Engineer: The target is a mycobacterial deazaflavin-dependent oxidoreductase of the nitroreductase family. Its sequence is MGTGDLPAPVERARNPFIHSPRGGRTLSALQAPLFRLRTPANFGILTTTGRKSGKPRSRCVRAVLDGDRAYLVMLGPIMTGLPKEQSIAAWLRNIRADPKVRLKIPGGTRTGVAREITDPVEAAHARQIYTTAVKPFDYAEYRFHVAGRPTRAKIQRLHQHWFDNGIPVVIDLTPV

The starting design, a 75-residue minibinder, is MKIKDLAKMNPSELIALIDELISSPGITEDEKTVLEILKAAAEKVKKDVGDDNPTLEMLKDAVEFIMKEKEERAQ

Predicted structure:
Amino acid sequence: MGTGDLPAPVERARNPFIHSPRGGRTLSALQAPLFRLRTPANFGILTTTGRKSGKPRSRCVRAVLDGDRAYLVMLGPIMTGLPKEQSIAAWLRNIRADPKVRLKIPGGTRTGVAREITDPVEAAHARQIYTTAVKPFDYAEYRFHVAGRPTRAKIQRLHQHWFDNGIPVVIDLTPV
Amino acid sequence: MKIKDLAKMNPSELIALIDELISSPGITEDEKTVLEILKAAAEKVKKDVGDDNPTLEMLKDAVEFIMKEKEERAQ
Repeated sequence: MGTGDLPAPVERARNPFIHSPRGGRTLSALQAPLFRLRTPANFGILTTTGRKSGKPRSRCVRAVLDGDRAYLVMLGPIMTGLPKEQSIAAWLRNIRADPKVRLKIPGGTRTGVAREITDPVEAAHARQIYTTAVKPFDYAEYRFHVAGRPTRAKIQRLHQHWFDNGIPVVIDLTPV
Repeated sequence: MKIKDLAKMNPSELIALIDELISSPGITEDEKTVLEILKAAAEKVKKDVGDDNPTLEMLKDAVEFIMKEKEERAQ
């Protein structure tokens, strides 16, 4: 999940938050196939249109639902340590070229329109939703990124850090 | 099974606990989904000689959270 925006082996080798490459690799390798069957709360599979290929491109993402909106954060700057403009993940580049997306979440696959959050009032609301939502799989995923036993507070601080230092994105989901 | 026993479980014992939890009354659909993911990971840890403690610890932390949430709801 946390490495779905970047090439996994390179990202994990350079990410100071990954504690054990072998352990993290086992859970990460199981995420994609199992998520295709069912996704846990707060997680999904994002499908974008490849900017150059025109073909669908899918990634496991943390996506927190709030009614007909889903909040995500592009983690490139955090994972690379580079300025935001030098670390834009492929899925966000795809969204900038074609904002129509699909998001597989609990209950099924939804379509929607993705956009970067630029309005400060919207950003504050998204931040609150994104960081306060803690569900069972967040505990497993926390250990993938950070040493030590997860707690609700530590998970919330991790997601605050991601939101504050990454690029927040919202998907306006087509109402069901 | 008690939460304090969790720390000492090997992958086979963890798998058995997960199966028990999946079948238990009061488990939510999201918790069942997560438990099935955790079970698949534990099966891989069991099968792959030399898997390390961080993978098993990650699984246990998630199982512990689910057990605590389930217990809280039962009150």

What does the site look like?

Analyst: Target helices and loops present a hydrophobic patch, including Leu30, Leu34, Pro40, Pro136 and Phe137, bordered by Arg38, Arg143 and Arg149. The binder lays its third and fourth helices across it. All structures and binding effects here are computed, not measured, and may be mistaken.

Engineer: Each candidate is compared with the template, the best design so far. Is binder Phe65→Val something I'd regret ordering?

Analyst: No, predicted binding improves, so Val65 enters the template. On helix 4, phenylalanine rests against target Pro136 and Tyr139, while valine keeps only Tyr139. The contacts don't explain the gain, though a smaller hydrophobe may let the helix settle better.

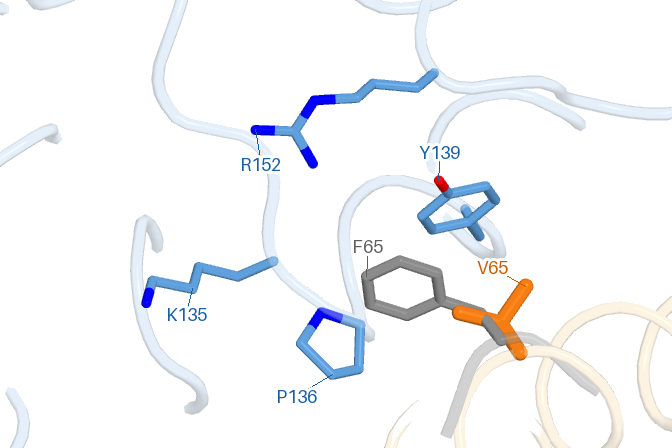
Binder Phe65→Val near target Pro136 and Tyr139, with the old side chain gray, the new one orange and target residues blue. Here and below, any dashes link polar atoms that lie close in one sampled model; some don't hold up in repeat predictions, and the text doesn't count them.

Engineer: If Asp61→Trp went into the binder, would the complex be more or less stable?

Analyst: Far less stable in the prediction, so Asp61 stays. This helix 4 aspartate forms a salt bridge with target Arg149 and lies against Pro150. With tryptophan, the binder cannot be placed reliably. Lost charge and added bulk are both plausible causes.

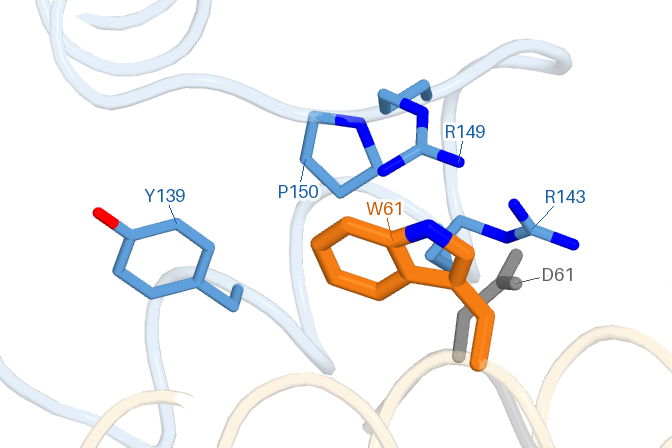
Binder Asp61→Trp with target Arg143, Arg149 and Pro150.

Engineer: Are Ala41→Gln, Pro54→Leu and Glu64→Lys together expected to increase affinity?

Analyst: No, a decrease is expected, and none is kept. On helix 3, Gln41 packs against target Leu30, which alanine only grazes, and binder Ala40 gains contact with Leu34. Leu54 brushes target Arg143, whereas proline has no consistent partner. Lys64 replaces a salt bridge to target Arg149 with a nearby positive charge. Repulsion may contribute, but the mutations can't be separated.

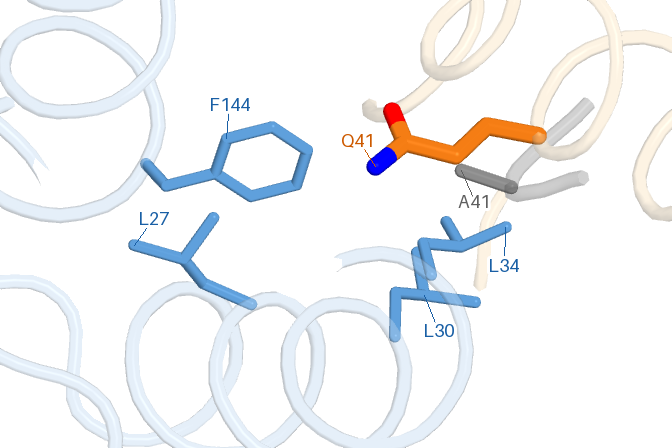
Binder Ala41→Gln with target Leu27, Leu30 and Leu34.

Engineer: Would you expect Lys68→Arg to destabilise the complex?

Analyst: No, stability likely stays the same, and the template keeps lysine. Lys68, on helix 4, sits near the similarly charged target Arg149, while arginine makes no lasting contact. That proximity apparently costs little.

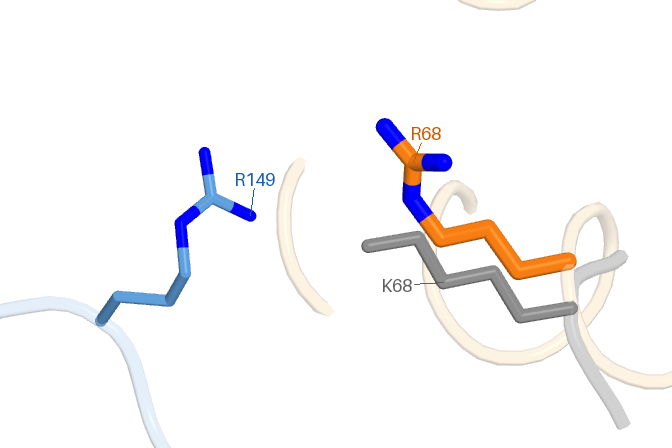
Binder Lys68→Arg with target Arg149.

Engineer: Do Ile37→Leu, Lys44→Arg and Glu64→Gln together raise, lower or preserve binding?

Analyst: They lower predicted binding sharply and are dropped. Binder Ile37, on helix 3, nestles among target Leu34, Phe35, Pro40 and Phe137. Lys44 leans on target Thr26, and Glu64 pairs with Arg149. The candidate has no trustworthy binding arrangement. Leucine's different branching might fit the patch poorly, but that mutation isn't isolated.

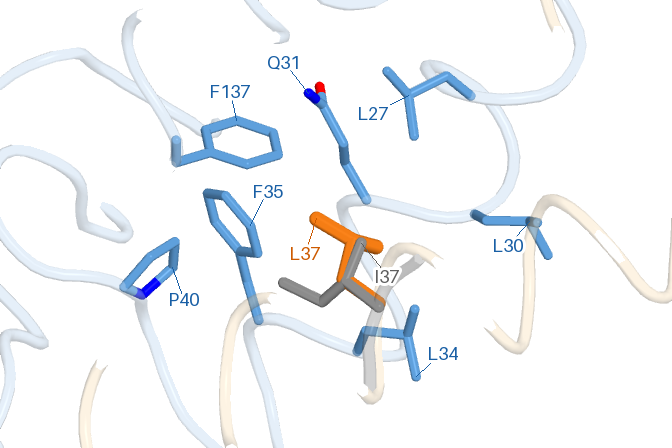
Binder Ile37→Leu with target Leu34, Phe35, Pro40 and Phe137.

Engineer: Would I regret ordering Ala62→Thr?

Analyst: No, modelled binding improves, and Thr62 joins the template. Alanine, on helix 4, just reaches target Ala140, while threonine lightly touches Pro136 and Tyr139 as well. It may fill a small gap, with a hydroxyl available for hydrogen bonding.

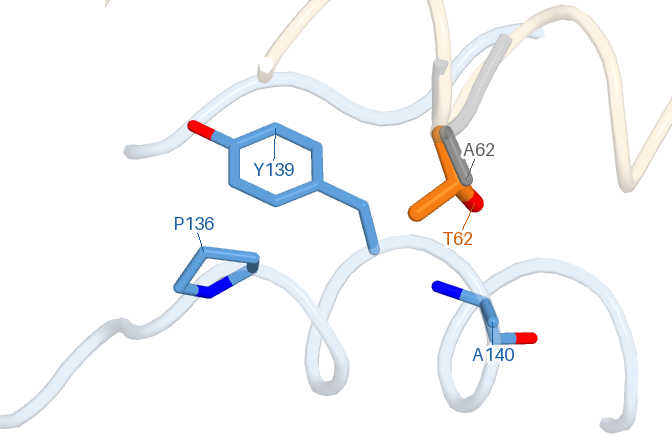
Binder Ala62→Thr with target Pro136, Tyr139 and Ala140.

Engineer: With Thr33→Asp, is the complex more or less stable?

Analyst: Much less stable, by prediction, so Thr33 remains. From helix 3 it hydrogen-bonds to target Arg38 and packs against both Arg38 and Pro40. Aspartate might seem a natural partner for arginine, yet no dependable complex emerges. It lacks threonine's methyl group, and burying its charge beside a proline could be costly.

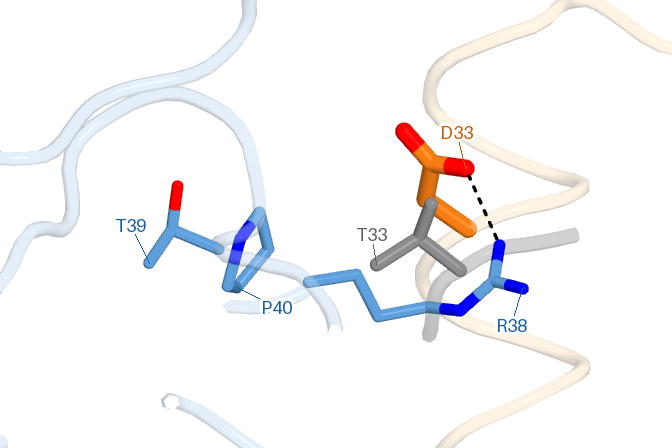
Binder Thr33→Asp with target Arg38, Thr39 and Pro40.

Engineer: Is Ile66→Leu expected to increase affinity?

Analyst: No, a decrease is expected, so isoleucine stays. Both side chains pack against target Pro136 from helix 4, so the contacts don't account for the difference. Side-chain shape may matter here.

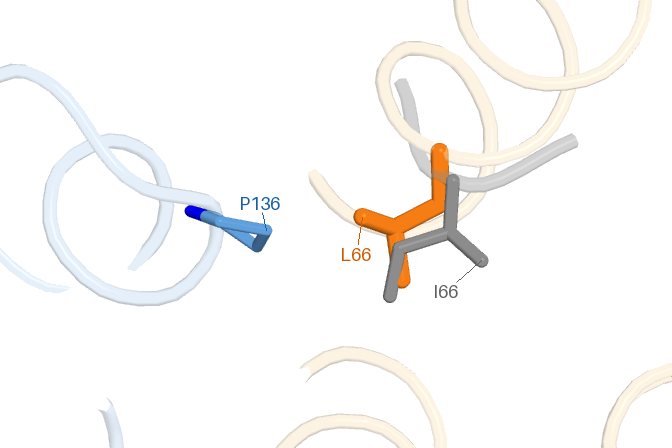
Binder Ile66→Leu with target Pro136.

Engineer: Would Glu64→Asp destabilise the complex?

Analyst: No, computed stability is about the same, and Glu64 is retained. The shorter aspartate loses the salt bridge to target Arg149 and finds no regular partner. That bridge seems to add little, as is common for exposed ion pairs.

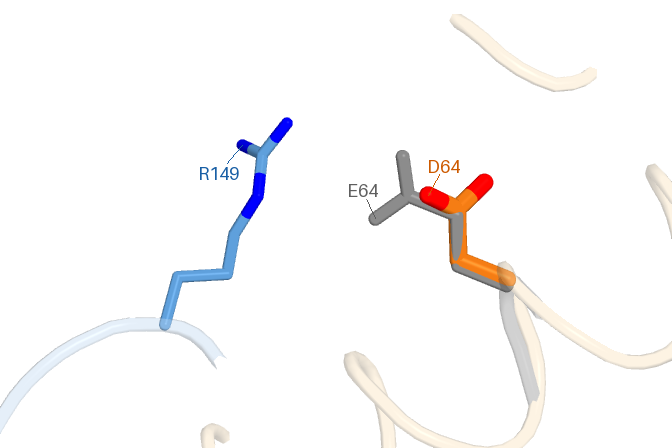
Binder Glu64→Asp with target Arg149.

Engineer: What do Ile37→Asp, Ala40→Lys and Lys44→Ile together do to binding?

Analyst: They greatly lower it in the prediction, and the template stands. Binder Ile37 occupies the hydrophobic patch, Ala40 skims target Leu30 and Leu34, and Lys44 meets Thr26. With the mutations, the binder's position becomes uncertain. Putting charges against nonpolar surface is a likely problem, though no single mutation can be blamed.

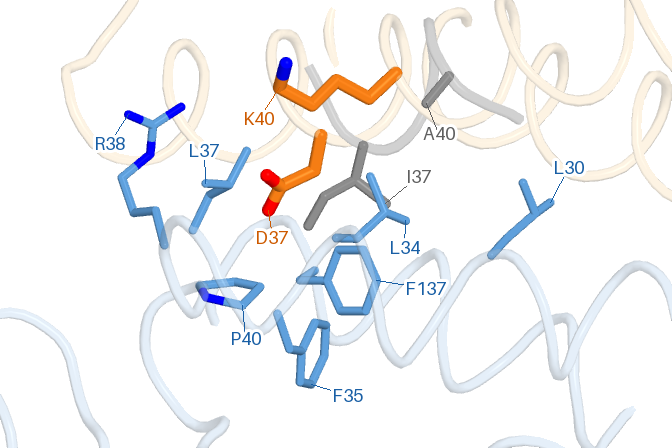
Binder Ile37→Asp and Ala40→Lys with target Leu30, Leu34, Phe35, Pro40 and Phe137.

Engineer: Is Ala41→Ile an order I'd regret?

Analyst: No, predicted binding improves, and Ile41 is carried forward. Binder Ala41 only grazes target Thr26, Leu27 and Leu30, whereas isoleucine packs against Leu27. Binder Glu29 loses its salt bridge to target Arg38, and Thr33 its hydrogen bond to the same residue. The added hydrophobic contact seems to outweigh those losses.

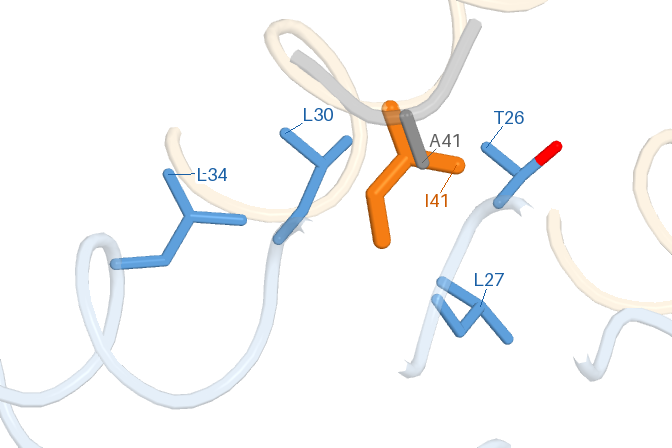
Binder Ala41→Ile with target Thr26, Leu27 and Leu30.

Engineer: If Glu64→Leu went in, would the complex be more or less stable?

Analyst: About equally stable as modelled, so glutamate stays. Leucine gives up the pairing with target Arg149 and gains nothing consistent. As with aspartate, this suggests the bridge is dispensable.

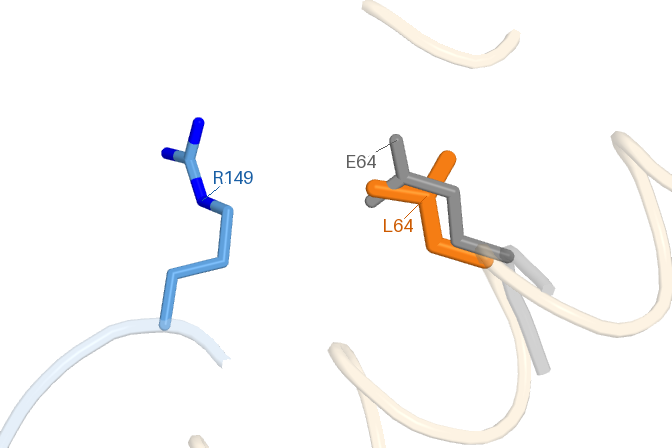
Binder Glu64→Leu with target Arg149.

Engineer: Should Val34→Trp, Asp61→Trp and Val65→Trp together increase affinity?

Analyst: No, a large decrease is expected, and all are discarded. In the template, Val34 on helix 3 fits against target Pro136 and Phe137, and Val65 against Tyr139. Asp61 bridges to target Arg143 and Arg149 and touches Pro150. The candidate has no credible docking, perhaps through crowding. Trp61 alone is already very damaging in the predictions, so the other tryptophans can't be judged.

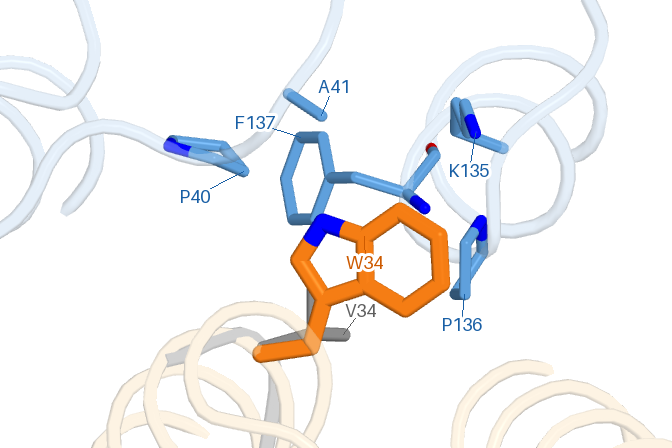
Binder Val34→Trp, laid onto the earlier design's pose, with target Pro40, Pro136 and Phe137.

Engineer: Would you expect Glu69→Ala to destabilise the complex?

Analyst: No, stability is likely unchanged, and the template keeps Glu69. It makes only glancing contact with target Pro136 and Arg152 from helix 4, and alanine has no persistent contact. The position looks peripheral.

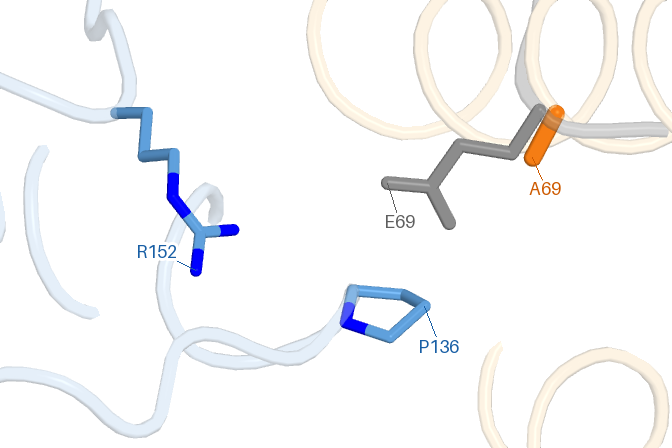
Binder Glu69→Ala with target Pro136 and Arg152.

Engineer: Do Glu31→Asp, Ala40→Gly and Pro54→Glu together raise, lower or preserve binding?

Analyst: They raise predicted binding, and all enter the template. Binder residue 31 brushes target Pro136 either way, and Gly40 gives up alanine's packing against Leu34. Early in helix 4, Glu54 hydrogen-bonds to and packs against target His19, where proline has no stable partner. Binder Thr33 gains contact with target Thr39, while Ile41 loses Leu27. The His19 bond is a plausible contributor, but the credit belongs to the set.

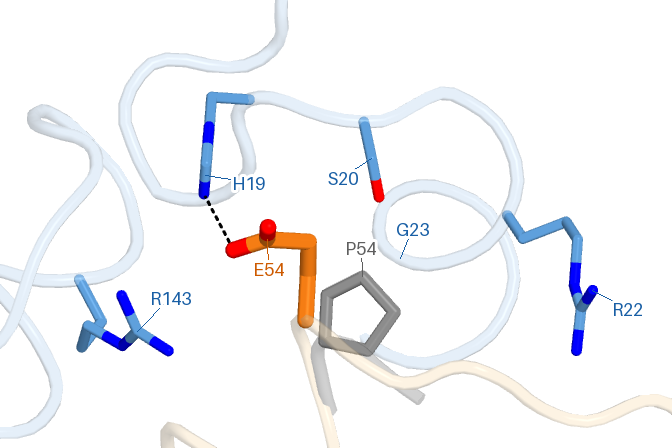
Binder Pro54→Glu with target His19, Ser20, Arg22 and Arg143.

Engineer: Which design is best overall?

Analyst: That last candidate, which has a confidently modelled interface and is predicted to bind far better than the start. It carries Glu31→Asp, Ala40→Gly, Ala41→Ile, Pro54→Glu, Ala62→Thr and Phe65→Val, giving MKIKDLAKMNPSELIALIDELISSPGITEDDKTVLEILKGIAEKVKKDVGDDNETLEMLKDTVEVIMKEKEERAQ

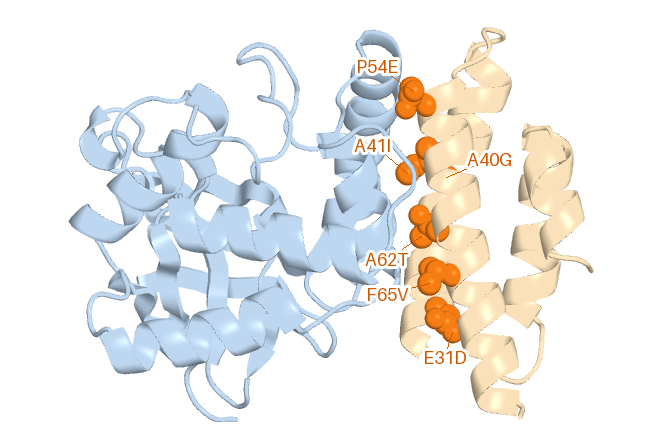
The final complex, with the target pale blue, the binder pale orange and side chains that differ from the start as orange spheres.

Engineer: So what does this target want from a binder?

Analyst: The predictions favor compact, branched hydrophobes at the centre. In the final model, binder Val34 and Ile37 cover target Pro136, Phe137 and Pro40, Ile41 meets Leu30, and Val65 and Ile66 lie against Pro136. Binder Met58 adds packing on target Ala140, Arg143 and Phe144.

Around that core, they favor threonines at binder positions 33 and 62, hydrogen-bonded in the final model to target Arg38 and the Ala140 backbone, and aspartate at 61, paired with Arg143. Binder Asp30, Glu54 and Glu57 add polar links to the target's Ala41 backbone, His19 and Arg143, though none is tested alone. Binder positions 64, 68 and 69 tolerate the single mutations tried.

The predictions argue against tryptophan at 61, aspartate at 33 and leucine at 66. Less certainly, since those mutations come in groups, they argue against replacing Ile37 or putting charges against the hydrophobic patch.